The target was antibiotic biosynthesis monooxygenase, with the sequence: MKKLGLLITVKAKKEKGDDVKAFLSNAVNLAREEKETITWYSFQIDESTFGIFDTFEDESGREAHLNGKIAKELMENAPELLAEEPSIKKIDVMSSK

The starting antibody Fv, numbered sequentially along each chain, was: VH: EVQLLESGGGLVQPGGSLRLSCAASGFTFSRFPMSWVRQAPGKGLEWVSAIGGMGQEIYYADSVKGRFTISRDNSKNTLYLQMNSLRAEDTAVYYCAKGKNLLYMPDFWGQGTLVTVSS VL: DIQMTQSPSSLSASVGDRVTITCRASQSIGHDLNWYQQKPGKAPKLLIYAAKLLQSGVPSRFSGSGSGTDFTLTISSLQPEDFATYYCQQDYSSSYTFGQGTKVEIK

Co-folded model of the target and the binder:
Amino acid sequence: MKKLGLLITVKAKKEKGDDVKAFLSNAVNLAREEKETITWYSFQIDESTFGIFDTFEDESGREAHLNGKIAKELMENAPELLAEEPSIKKIDVMSSK
Amino acid sequence: EVQLLESGGGLVQPGGSLRLSCAASGFTFSRFPMSWVRQAPGKGLEWVSAIGGMGQEIYYADSVKGRFTISRDNSKNTLYLQMNSLRAEDTAVYYCAKGKNLLYMPDFWGQGTLVTVSS
Amino acid sequence: DIQMTQSPSSLSASVGDRVTITCRASQSIGHDLNWYQQKPGKAPKLLIYAAKLLQSGVPSRFSGSGSGTDFTLTISSLQPEDFATYYCQQDYSSSYTFGQGTKVEIK
């Protein structure tokens, strides 16, 4: 069965890396409440670059996540925490285990 | 309650300039991308420009590139469209539109403001 | 730019009719297609997003289908308030192009 995903990448402002890390580390609690989100990962690439990768069964689940609490809180905090607007990529999951 | 109120339309000669404003209320303005969409009299909808919530991602239709500038002031909850070098084909009702989520597709539109470019 | 072609450009129908409007994209856009309704003198209103998801507050007689290049908006039983012009829009690319519109009129 084909799965859909989102890849979200963010760049923290100078000296805000720990704040972004804390935000993303705590966001898993909200992700666990999302019934249509199948998998959810937050990750760090370097001291200022972070992201989220998550998967859904269909468009309904992905749209619910985009309108969900994590997305809302990310954008509410973005002016204070992020150096630039989040990069958001829609994903067709080709394979997984 | 989401509200979008466009203003600044009017009659202008070809080659002239106008600045449109869109006052937003009822939502956290900086969370959402915003756009301008226009409609010439008796014609269909034409997307004009879009801007990200932080004001850094900016896109224009080819028909307006170099002549129009979109901007936003998140401290005033206001979206702007500076229109320069106006042409007769720019005559339209200009709608301000709010993105549904982090992506740019509109889910709420203002009532529009009319721009007429005529000699 | 991705071109969006609607058909028909207009149609006449009676209350209670099933109405079908099509939209074709010049390249695959996945499910990134939205449908809007516009009544004369009014702002457009979002009906369907992501090809088939119903916007909150929109009656269930509206439905969307399709993926890739071919999309359909269906009104299962036309009501008096549904006489309007309908537009598709792609949000796959940063050009966000609209179809030319389909006017639904009283027969």
């Amino acid at each position: 069965m084909k799965k859909l995903g989102l890849l979200i990448t963010v760049k923290a402002k100078k000296e805000k890396g720990d704040d972004v890390k804390a935000f993303l580390s705590n966001a898993v609690n909200l992700a666990r409440e999302e019934k249509e989100t199948i998998t959810w990962y937050s990750f760090q690439i370097d001291e200022s670059t972070f992201g989220i990768f998550d998967t859904f069964e269909d468009e309904s689940g992905r749209e619910a996540h985009l309108n969900g609490k994590i997305a809302k809180e990310l954008m509410e905090n973005a002016p204070e925490l992020l150096a630039e607007e989040p990069s958001i990529k829609k994903i067709d999951v080709m394979s997984s285990k | 309650e989401v509200q979008l109120l466009e203003s600044g339309g009017g009659l202008v000669q070809p080659g002239g300039s106008l600045r449109l404003s869109c006052a937003a209320s009822g939502f956290t303005f900086s969370r959402f991308p915003m756009s301008w969409v226009r409609q010439a009299p008796g014609k269909g909808l034409e997307w004009v420009s879009a801007i990200g919530g932080m004001g850094q991602e900016i896109y224009y239709a080819d028909s307006v590139k170099g002549r129009f500038t979109i901007s936003r002031d998140n401290s005033k909850n206001t979206l702007y469209l500076q229109m320069n070098s106006l042409r007769a084909e720019d005559t339209a009702v200009y709608y301000c539109a709010k993105g549904k989520n982090l992506l740019y597709m509109p889910d709420f539109w203002g009532q529009g403001t009319l721009v007429t470019v005529s000699s | 730019d991705i071109q969006m072609t609607q058909s028909p450009s207009s149609l006449s129908a009676s209350v209670g009719d099933r109405v079908t409007i099509t939209c074709r994209a010049s390249q695959s856009i996945g499910h990134d297609l939205n449908w809007y309704q516009q009544k004369p003198g009014k702002a457009p209103k979002l009906l369907i997003y992501a090809a088939k998801l119903l916007q909150s507050g929109v009656p269930s007689r509206f439905s969307g289908s399709g993926s890739g290049t071919d999309f359909t908006l269906t009104i299962s039983s036309l009501q008096p308030e549904d006489f309007a012009t309908y537009y598709c829009q792609q949000d796959y690319s940063s050009s966000y192009t609209f179809g030319q519109g389909t006017k639904v009129e009283i027969k």

All structures and outcomes described here were predicted by a model, and none was measured.

The first variant was heavy Met54→Leu/heavy Gly55→Phe/light Asp32→Asn/light Ala50→Pro. In CDR-H2, Met54 had rested against target Ala78, Glu84 and Glu85, and the Gly55 backbone had hydrogen-bonded to Glu85. Light Asp32 had formed a salt bridge with target Lys90, while Ala50 grazed Glu59 and Glu63. Computed binding was far weaker. No reliable pose emerged, and no single replacement could be blamed.

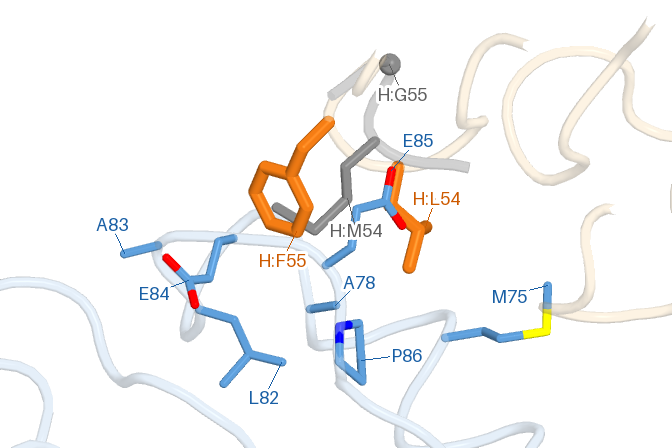
Heavy Gly55→Phe/Met54→Leu near target Ala78, Glu84 and Glu85, with old side chains gray, new ones orange and target residues blue. In every panel, a dashed line is a polar contact in that particular model; the description keeps to bonds found in a majority of the models.

Heavy Arg31→Tyr changed a CDR-H1 residue lying against Lys72, Met75 and Glu76 on a target helix. The predicted effect was binding neither stronger nor weaker. Tyrosine kept Met75 and hydrogen-bonded to Glu76, but it left Lys72, and heavy Gly53 lost its backbone bond to target Glu85. Gains and losses may have cancelled.

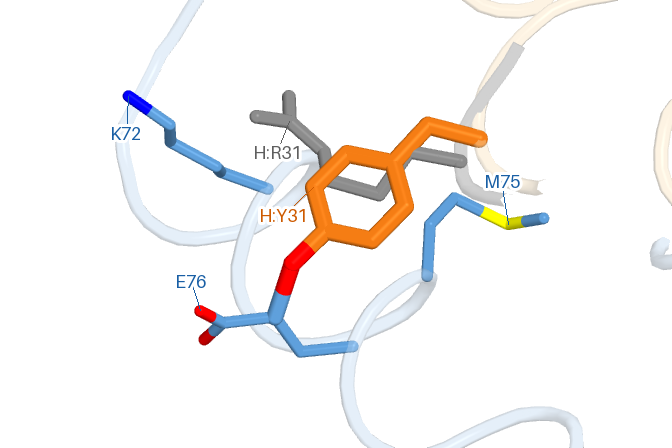
Heavy Arg31→Tyr with target Lys72, Met75 and Glu76.

Heavy Arg31→His put a smaller ring against the same helix. The change increased predicted affinity, and this variant became the parent. Histidine also hydrogen-bonded to target Glu76, but without giving up Lys72 or the Gly53 bond, which probably explained its advantage over tyrosine. Elsewhere, heavy Lys100 took over from light Leu53 against target Glu63.

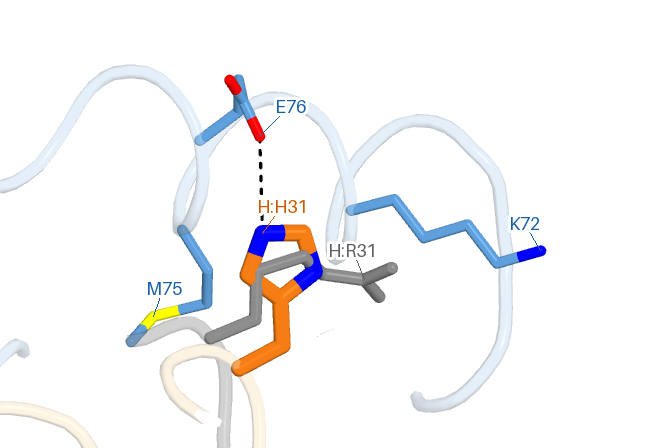
Heavy Arg31→His with target Lys72, Met75 and Glu76.

Next came heavy Gly52→His/heavy Gly55→Lys/heavy Leu103→Lys/light Leu53→Lys. Gly52 had skimmed target Glu85 and Gly55 had bonded to it, while Leu103 met target Ile88 and Lys90, and light Leu53 met Glu59 and Ser60. Binding was computed to be much weaker, with no dependable pose. Positive charge might have suited this acidic surface, but side chains at the two glycines may have crowded the loop.

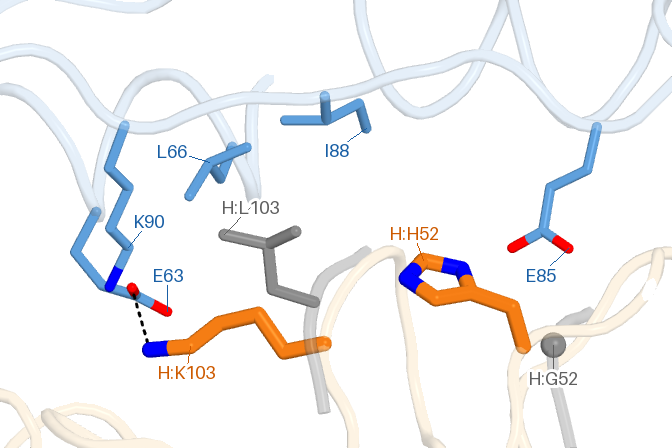
Heavy Leu103→Lys/Gly52→His with target Glu63, Leu66, Glu85, Ile88 and Lys90.

Heavy Ser30→Gly/heavy Gly52→Leu/light Asp32→Leu/light Asp91→Glu altered the salt bridge to target Lys90 and residues at the fringe: Ser30 by target Met75, Gly52 by Glu85 and Asp91 by Lys90. The predicted effect was far weaker binding. The model could not place this variant with confidence, leaving the cause open, although Gly52 had again been enlarged.

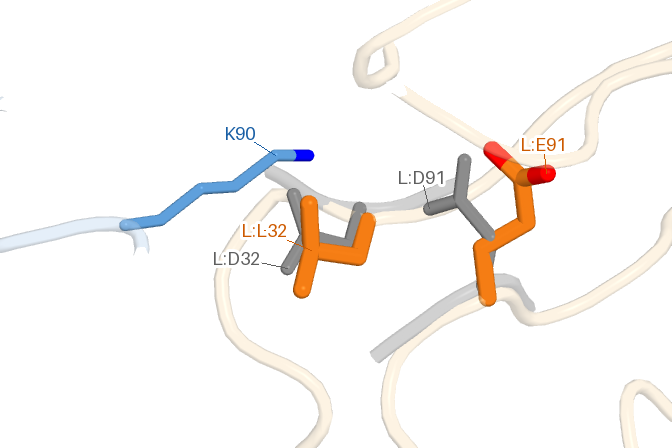
Light Asp32→Leu/Asp91→Glu near target Lys90, overlaid on the parent's pose.

Heavy Leu102→Met changed the CDR-H3 residue seated on target Ala71, Met75 and Ile88. It decreased predicted affinity. Methionine kept those partners and heavy Asn101 gained a hydrogen bond to target Asn67, but heavy Lys100 left Glu63 and Leu103 left Ile88. The branched, less flexible leucine perhaps held the loop better on this hydrophobic patch.

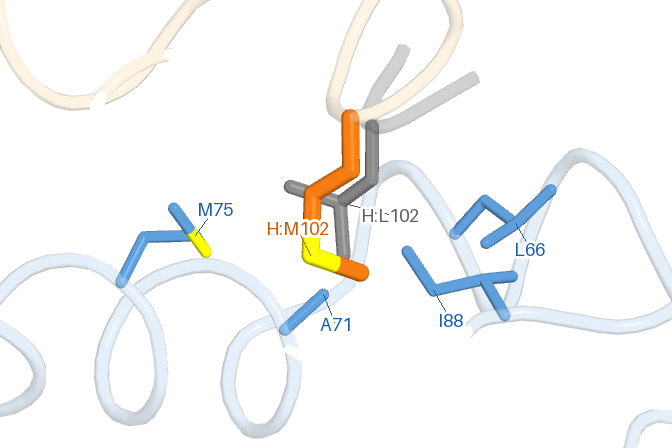
Heavy Leu102→Met with target Leu66, Ala71, Met75 and Ile88.

Heavy Gly53→Ser/Met54→Leu/Gln56→Lys/Asn101→Leu touched two loops. Gly53, Met54 and Gln56 had lined the target's Glu84–Glu85 loop, while Asn101 had hydrogen-bonded to Glu63 and leaned on Leu66. Computed binding was tighter, and all four replacements passed into the new parent.

Ser53 and Lys56 retained backbone bonds to target Glu85, and Leu54 added its own while reaching Pro79. Leu101 moved onto target Ala71, Lys72 and Met75, and Leu102 picked up Leu66 and Pro86, although Leu103 let go of Ile88 and Lys90. Broader hydrophobic cover and a lysine beside glutamates were plausible reasons, but their shares could not be separated.

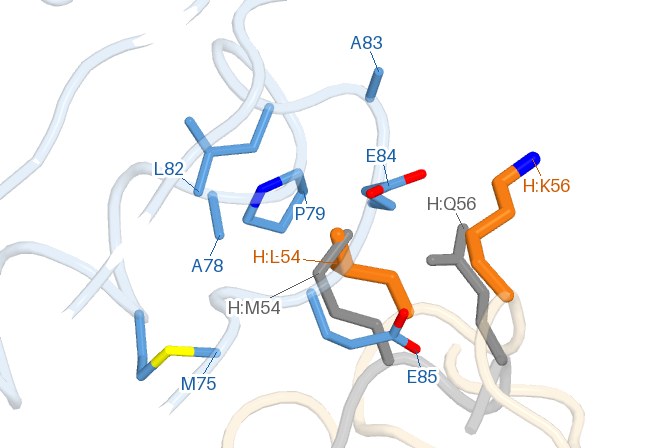
Heavy Met54→Leu/Gln56→Lys with target Ala78, Pro79, Glu84 and Glu85.

In heavy Glu57→Tyr/light Asp32→Gly, the old Glu57 had made a backbone bond to target Glu85 despite their like charges, and Asp32 had paired with Lys90. The modelled effect was much weaker binding. Without a trustworthy pose, I could not tell whether the bulky ring or the flexible glycine was responsible.

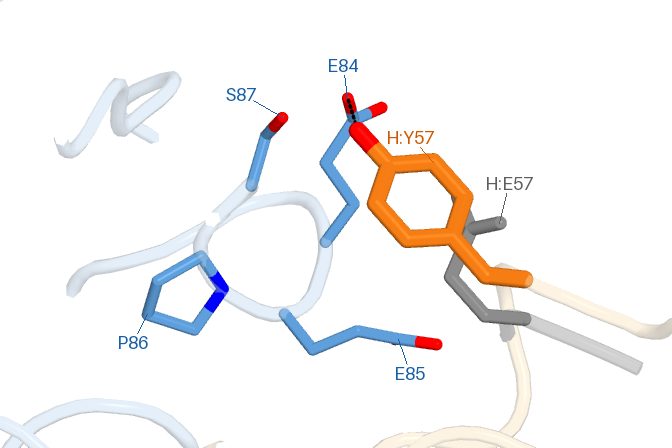
Heavy Glu57→Tyr with target Glu84, Glu85, Pro86 and Ser87.

Heavy Leu54→Arg/heavy Gly55→Asp/heavy Leu103→Val/light Tyr49→Asn followed. Leu54 had covered target Ala78, Pro79, Glu84 and Glu85, Gly55 had bonded to Glu85, Leu103 had touched Leu66, and the framework Tyr49 had lain against Glu63. Predicted affinity fell sharply, and no convincing pose remained. An aspartate beside the target's glutamates was one suspect among several.

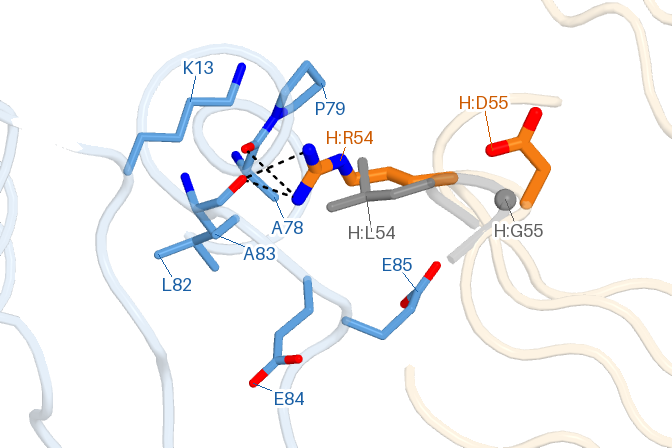
Heavy Leu54→Arg/Gly55→Asp with target Lys13, Ala78, Pro79, Glu84 and Glu85.

Light Leu53→Thr shortened a CDR-L2 side chain spanning target Glu59, Ser60 and Glu63. Computed binding was weaker. Threonine only brushed Glu59, light His31 lost its hold on that glutamate, and light Ala50 left Glu63. A new hydrogen bond from light Tyr49 to Glu63 did not compensate. Leucine's reach seemed to help seat the light chain on this helix.

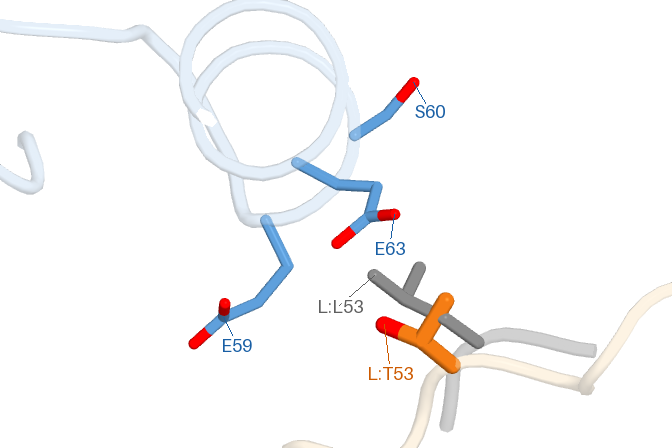
Light Leu53→Thr with target Glu59, Ser60 and Glu63.

The next variant was heavy His31→Arg/heavy Lys56→Thr/heavy Leu103→Arg/light Ser93→Thr. His31 had touched target Met75 and Glu76, Lys56 had lain along Glu84 and Glu85, Leu103 had met Leu66, and Ser93 had no stable partner. The predicted effect was weaker binding.

Arg31 and Arg103 formed salt bridges with target Glu76 and Glu63, respectively, but Arg103 also approached the like-charged Lys90. Thr56 hydrogen-bonded to Glu85 yet left Glu84, and light His31 lost its bond to Glu59. These costs may have outweighed the new salt bridges.

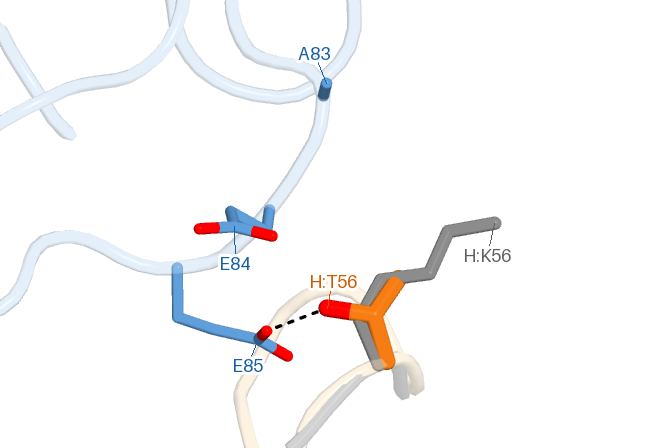
Heavy Lys56→Thr with target Ala83, Glu84 and Glu85.

Heavy Leu54→Val trimmed the side chain covering target Ala78, Pro79, Glu84 and Glu85. It greatly decreased predicted affinity. Valine kept the glutamates but missed Ala78 and Pro79, the pose shifted, and heavy Lys56 no longer pressed on Glu85. Shorter reach probably mattered, and branching so near the backbone may also have disturbed the loop.

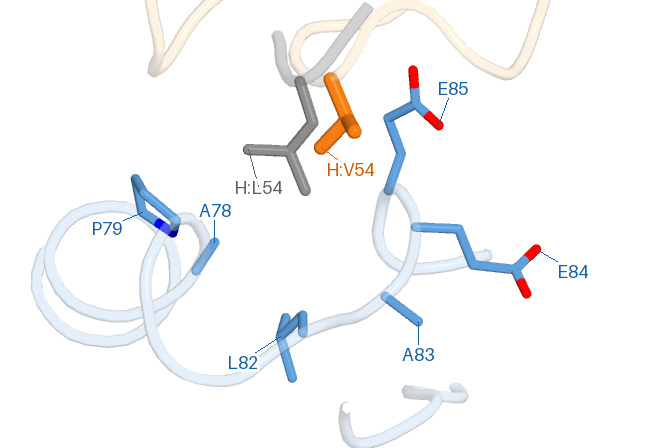
Heavy Leu54→Val with target Ala78, Pro79, Glu84 and Glu85.

Heavy Glu57→Arg reversed the charge that sat against target Glu85. Computed binding was tighter, and this became the parent. Arginine kept the backbone bond, formed a salt bridge with target Glu84 and hydrogen-bonded to the Glu85 backbone, although heavy Leu102 slipped off Pro86. Exchanging repulsion for attraction was the most natural explanation.

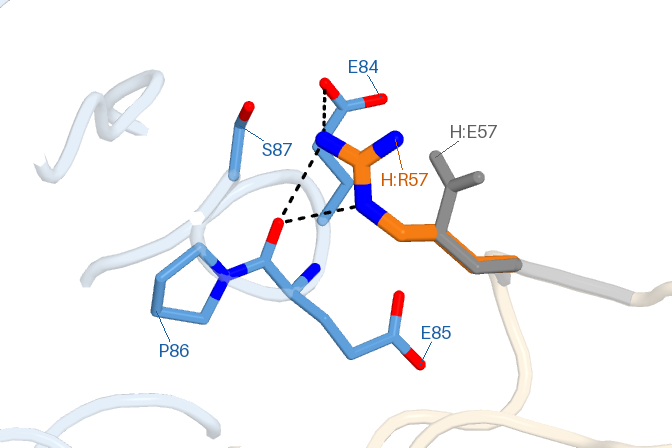
Heavy Glu57→Arg with target Glu84, Glu85, Pro86 and Ser87.

Light Asp32→Gln neutralized the CDR-L1 partner of target Lys90. Binding was expected to stay essentially unchanged, and the parent kept aspartate. Glutamine still lay against Lys90, and heavy Leu103 regained target Leu66. The salt bridge therefore looked dispensable, making its loss alone a poor explanation for the earlier collapses.

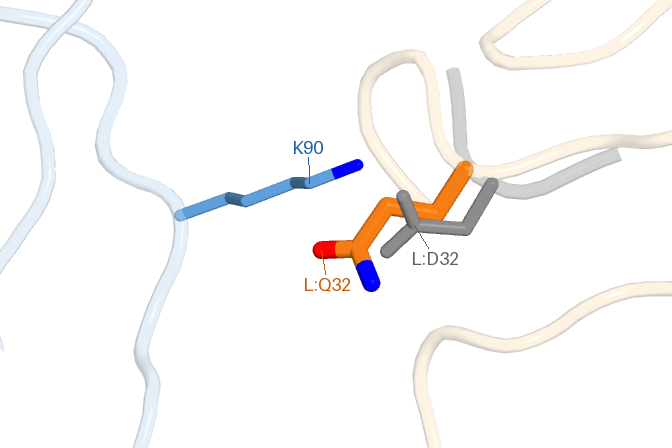
Light Asp32→Gln with target Lys90.

Heavy Gly55→Ala/light Asp32→Tyr enlarged the glycine bonded to target Glu85 and the aspartate paired with Lys90. Together they decreased predicted affinity severely. Ala55 kept the backbone bond, and Tyr32 lay on Lys90 and hydrogen-bonded to its backbone. Heavy Leu102 traded target Leu66 for Pro86, while light Ala50 left Glu63 and light Leu53 left Ser60. These shifts hardly explained so large a drop; position 55 may have needed glycine's backbone freedom, but it was never changed alone.

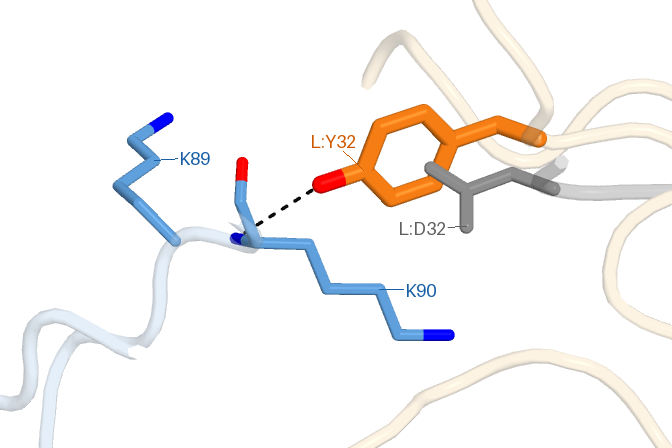
Light Asp32→Tyr with target Lys89 and Lys90.

Heavy Leu103→Gln/Met105→Phe altered CDR-H3, where Leu103 now only grazed target Glu63, Leu66 and Lys90, and Met105 made no lasting contact. Computed binding was tighter, and both replacements were carried forward. Gln103 hydrogen-bonded to Glu63, and Leu102 recovered target Ala71 and Pro86. A neutral polar group plausibly suited a spot between opposite charges. Phe105 had no steady target contact, but might have helped by shaping the loop.

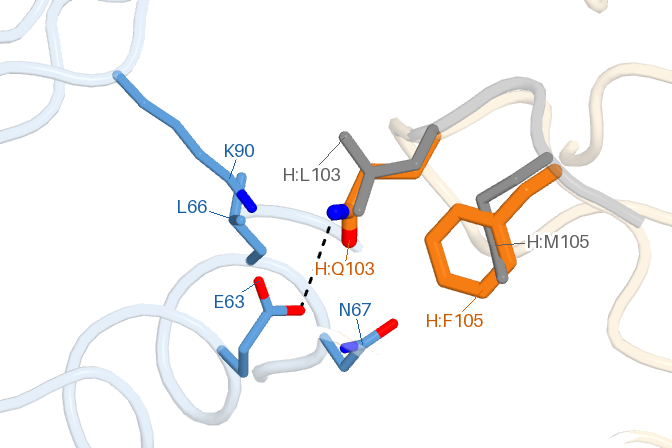
Heavy Leu103→Gln/Met105→Phe with target Glu63, Leu66, Asn67 and Lys90.

Heavy Leu54→Arg, this time alone, put a charge on the residue covering target Ala78, Pro79, Glu84 and Glu85. The modelled effect was weaker binding. Arginine retained most of these partners and hydrogen-bonded to the target Leu82 backbone, but it left Glu84 and neared target Lys13, while heavy Leu102 lost Ala71. Repulsion from Lys13 probably made this a poor place for positive charge.

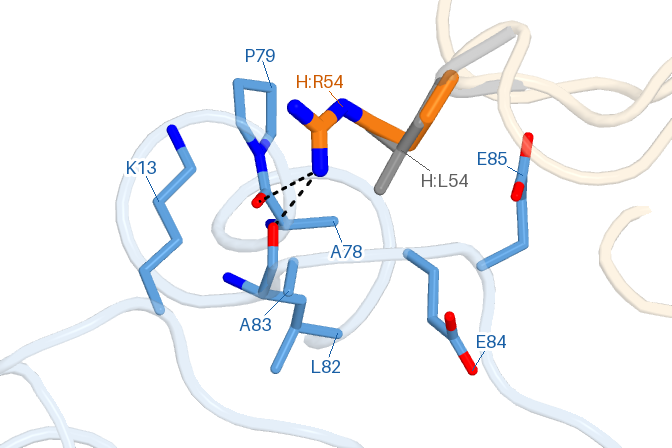
Heavy Leu54→Arg with target Lys13, Ala78, Pro79, Leu82 and Glu85.

Heavy Leu54→Gly/light Leu53→Val reduced two leucines, the first lying over target Ala78, Pro79, Glu84 and Glu85, the second over Glu59, Ser60 and Glu63. The pair decreased predicted affinity. Gly54 kept only its backbone bond to Glu85, Val53 reached only Glu59, and heavy Leu102 lost target Met75. Lost packing at either site could have contributed, though the drop was milder than with valine at heavy 54, so side-chain length was not the whole story.

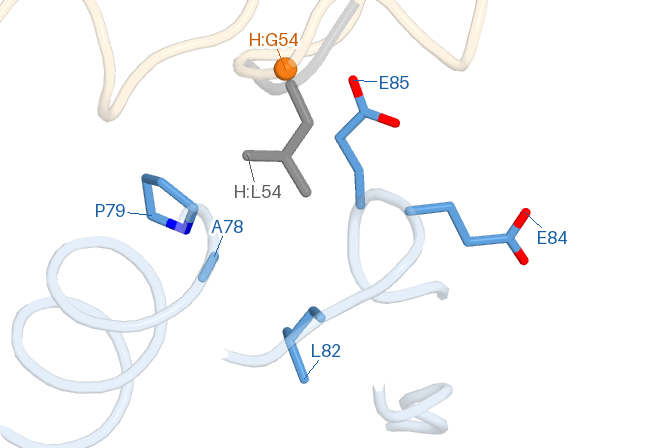
Heavy Leu54→Gly with target Ala78, Pro79, Leu82, Glu84 and Glu85.

The best design overall carried heavy Arg31→His/Gly53→Ser/Met54→Leu/Gln56→Lys/Glu57→Arg/Asn101→Leu/Leu103→Gln/Met105→Phe with the original light chain. It had a confidently modelled interface and was predicted to bind far better than the start.

Its sequence was: VH: EVQLLESGGGLVQPGGSLRLSCAASGFTFSHFPMSWVRQAPGKGLEWVSAIGSLGKRIYYADSVKGRFTISRDNSKNTLYLQMNSLRAEDTAVYYCAKGKLLQYFPDFWGQGTLVTVSS VL: DIQMTQSPSSLSASVGDRVTITCRASQSIGHDLNWYQQKPGKAPKLLIYAAKLLQSGVPSRFSGSGSGTDFTLTISSLQPEDFATYYCQQDYSSSYTFGQGTKVEIK

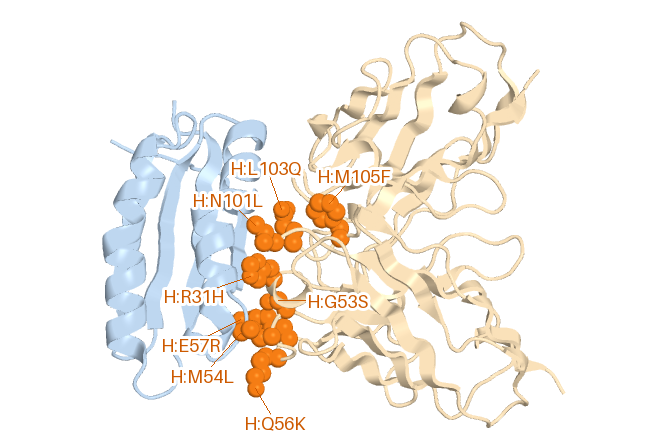
The final complex, with the target pale blue, the binder pale orange and side chains differing from the start as orange spheres.

Against this target, the predictions favored a CDR-H2 whose backbone, from heavy 53 to 57, hydrogen-bonded to target Glu85, with arginine at 57 pairing with Glu84 and leucine at 54 reaching Ala78 and Pro79. They favored leucines at heavy 101 and 102 over the patch around target Leu66, Ala71, Met75 and Ile88, and histidine at heavy 31 beside Met75 and Glu76. Lysine at heavy 56 near Glu84 and glutamine at 103 bonding to Glu63 also fitted, although both, like Leu101, arrived with other replacements. On the light chain, Leu53 was preferred along target Glu59, Ser60 and Glu63, supported by His31 and Tyr49, while position 32 accepted aspartate or glutamine against Lys90.

The predictions disfavored shortening heavy Leu54 or light Leu53, methionine at heavy 102, and an acid at heavy 57. Positive charge suited the target's glutamates at heavy 57, but appeared in poorer variants when it approached target Lys13 or Lys90. Heavy Gly52 and Gly55 looked safest left alone, since every variant that replaced either fared far worse, though always in the company of other changes.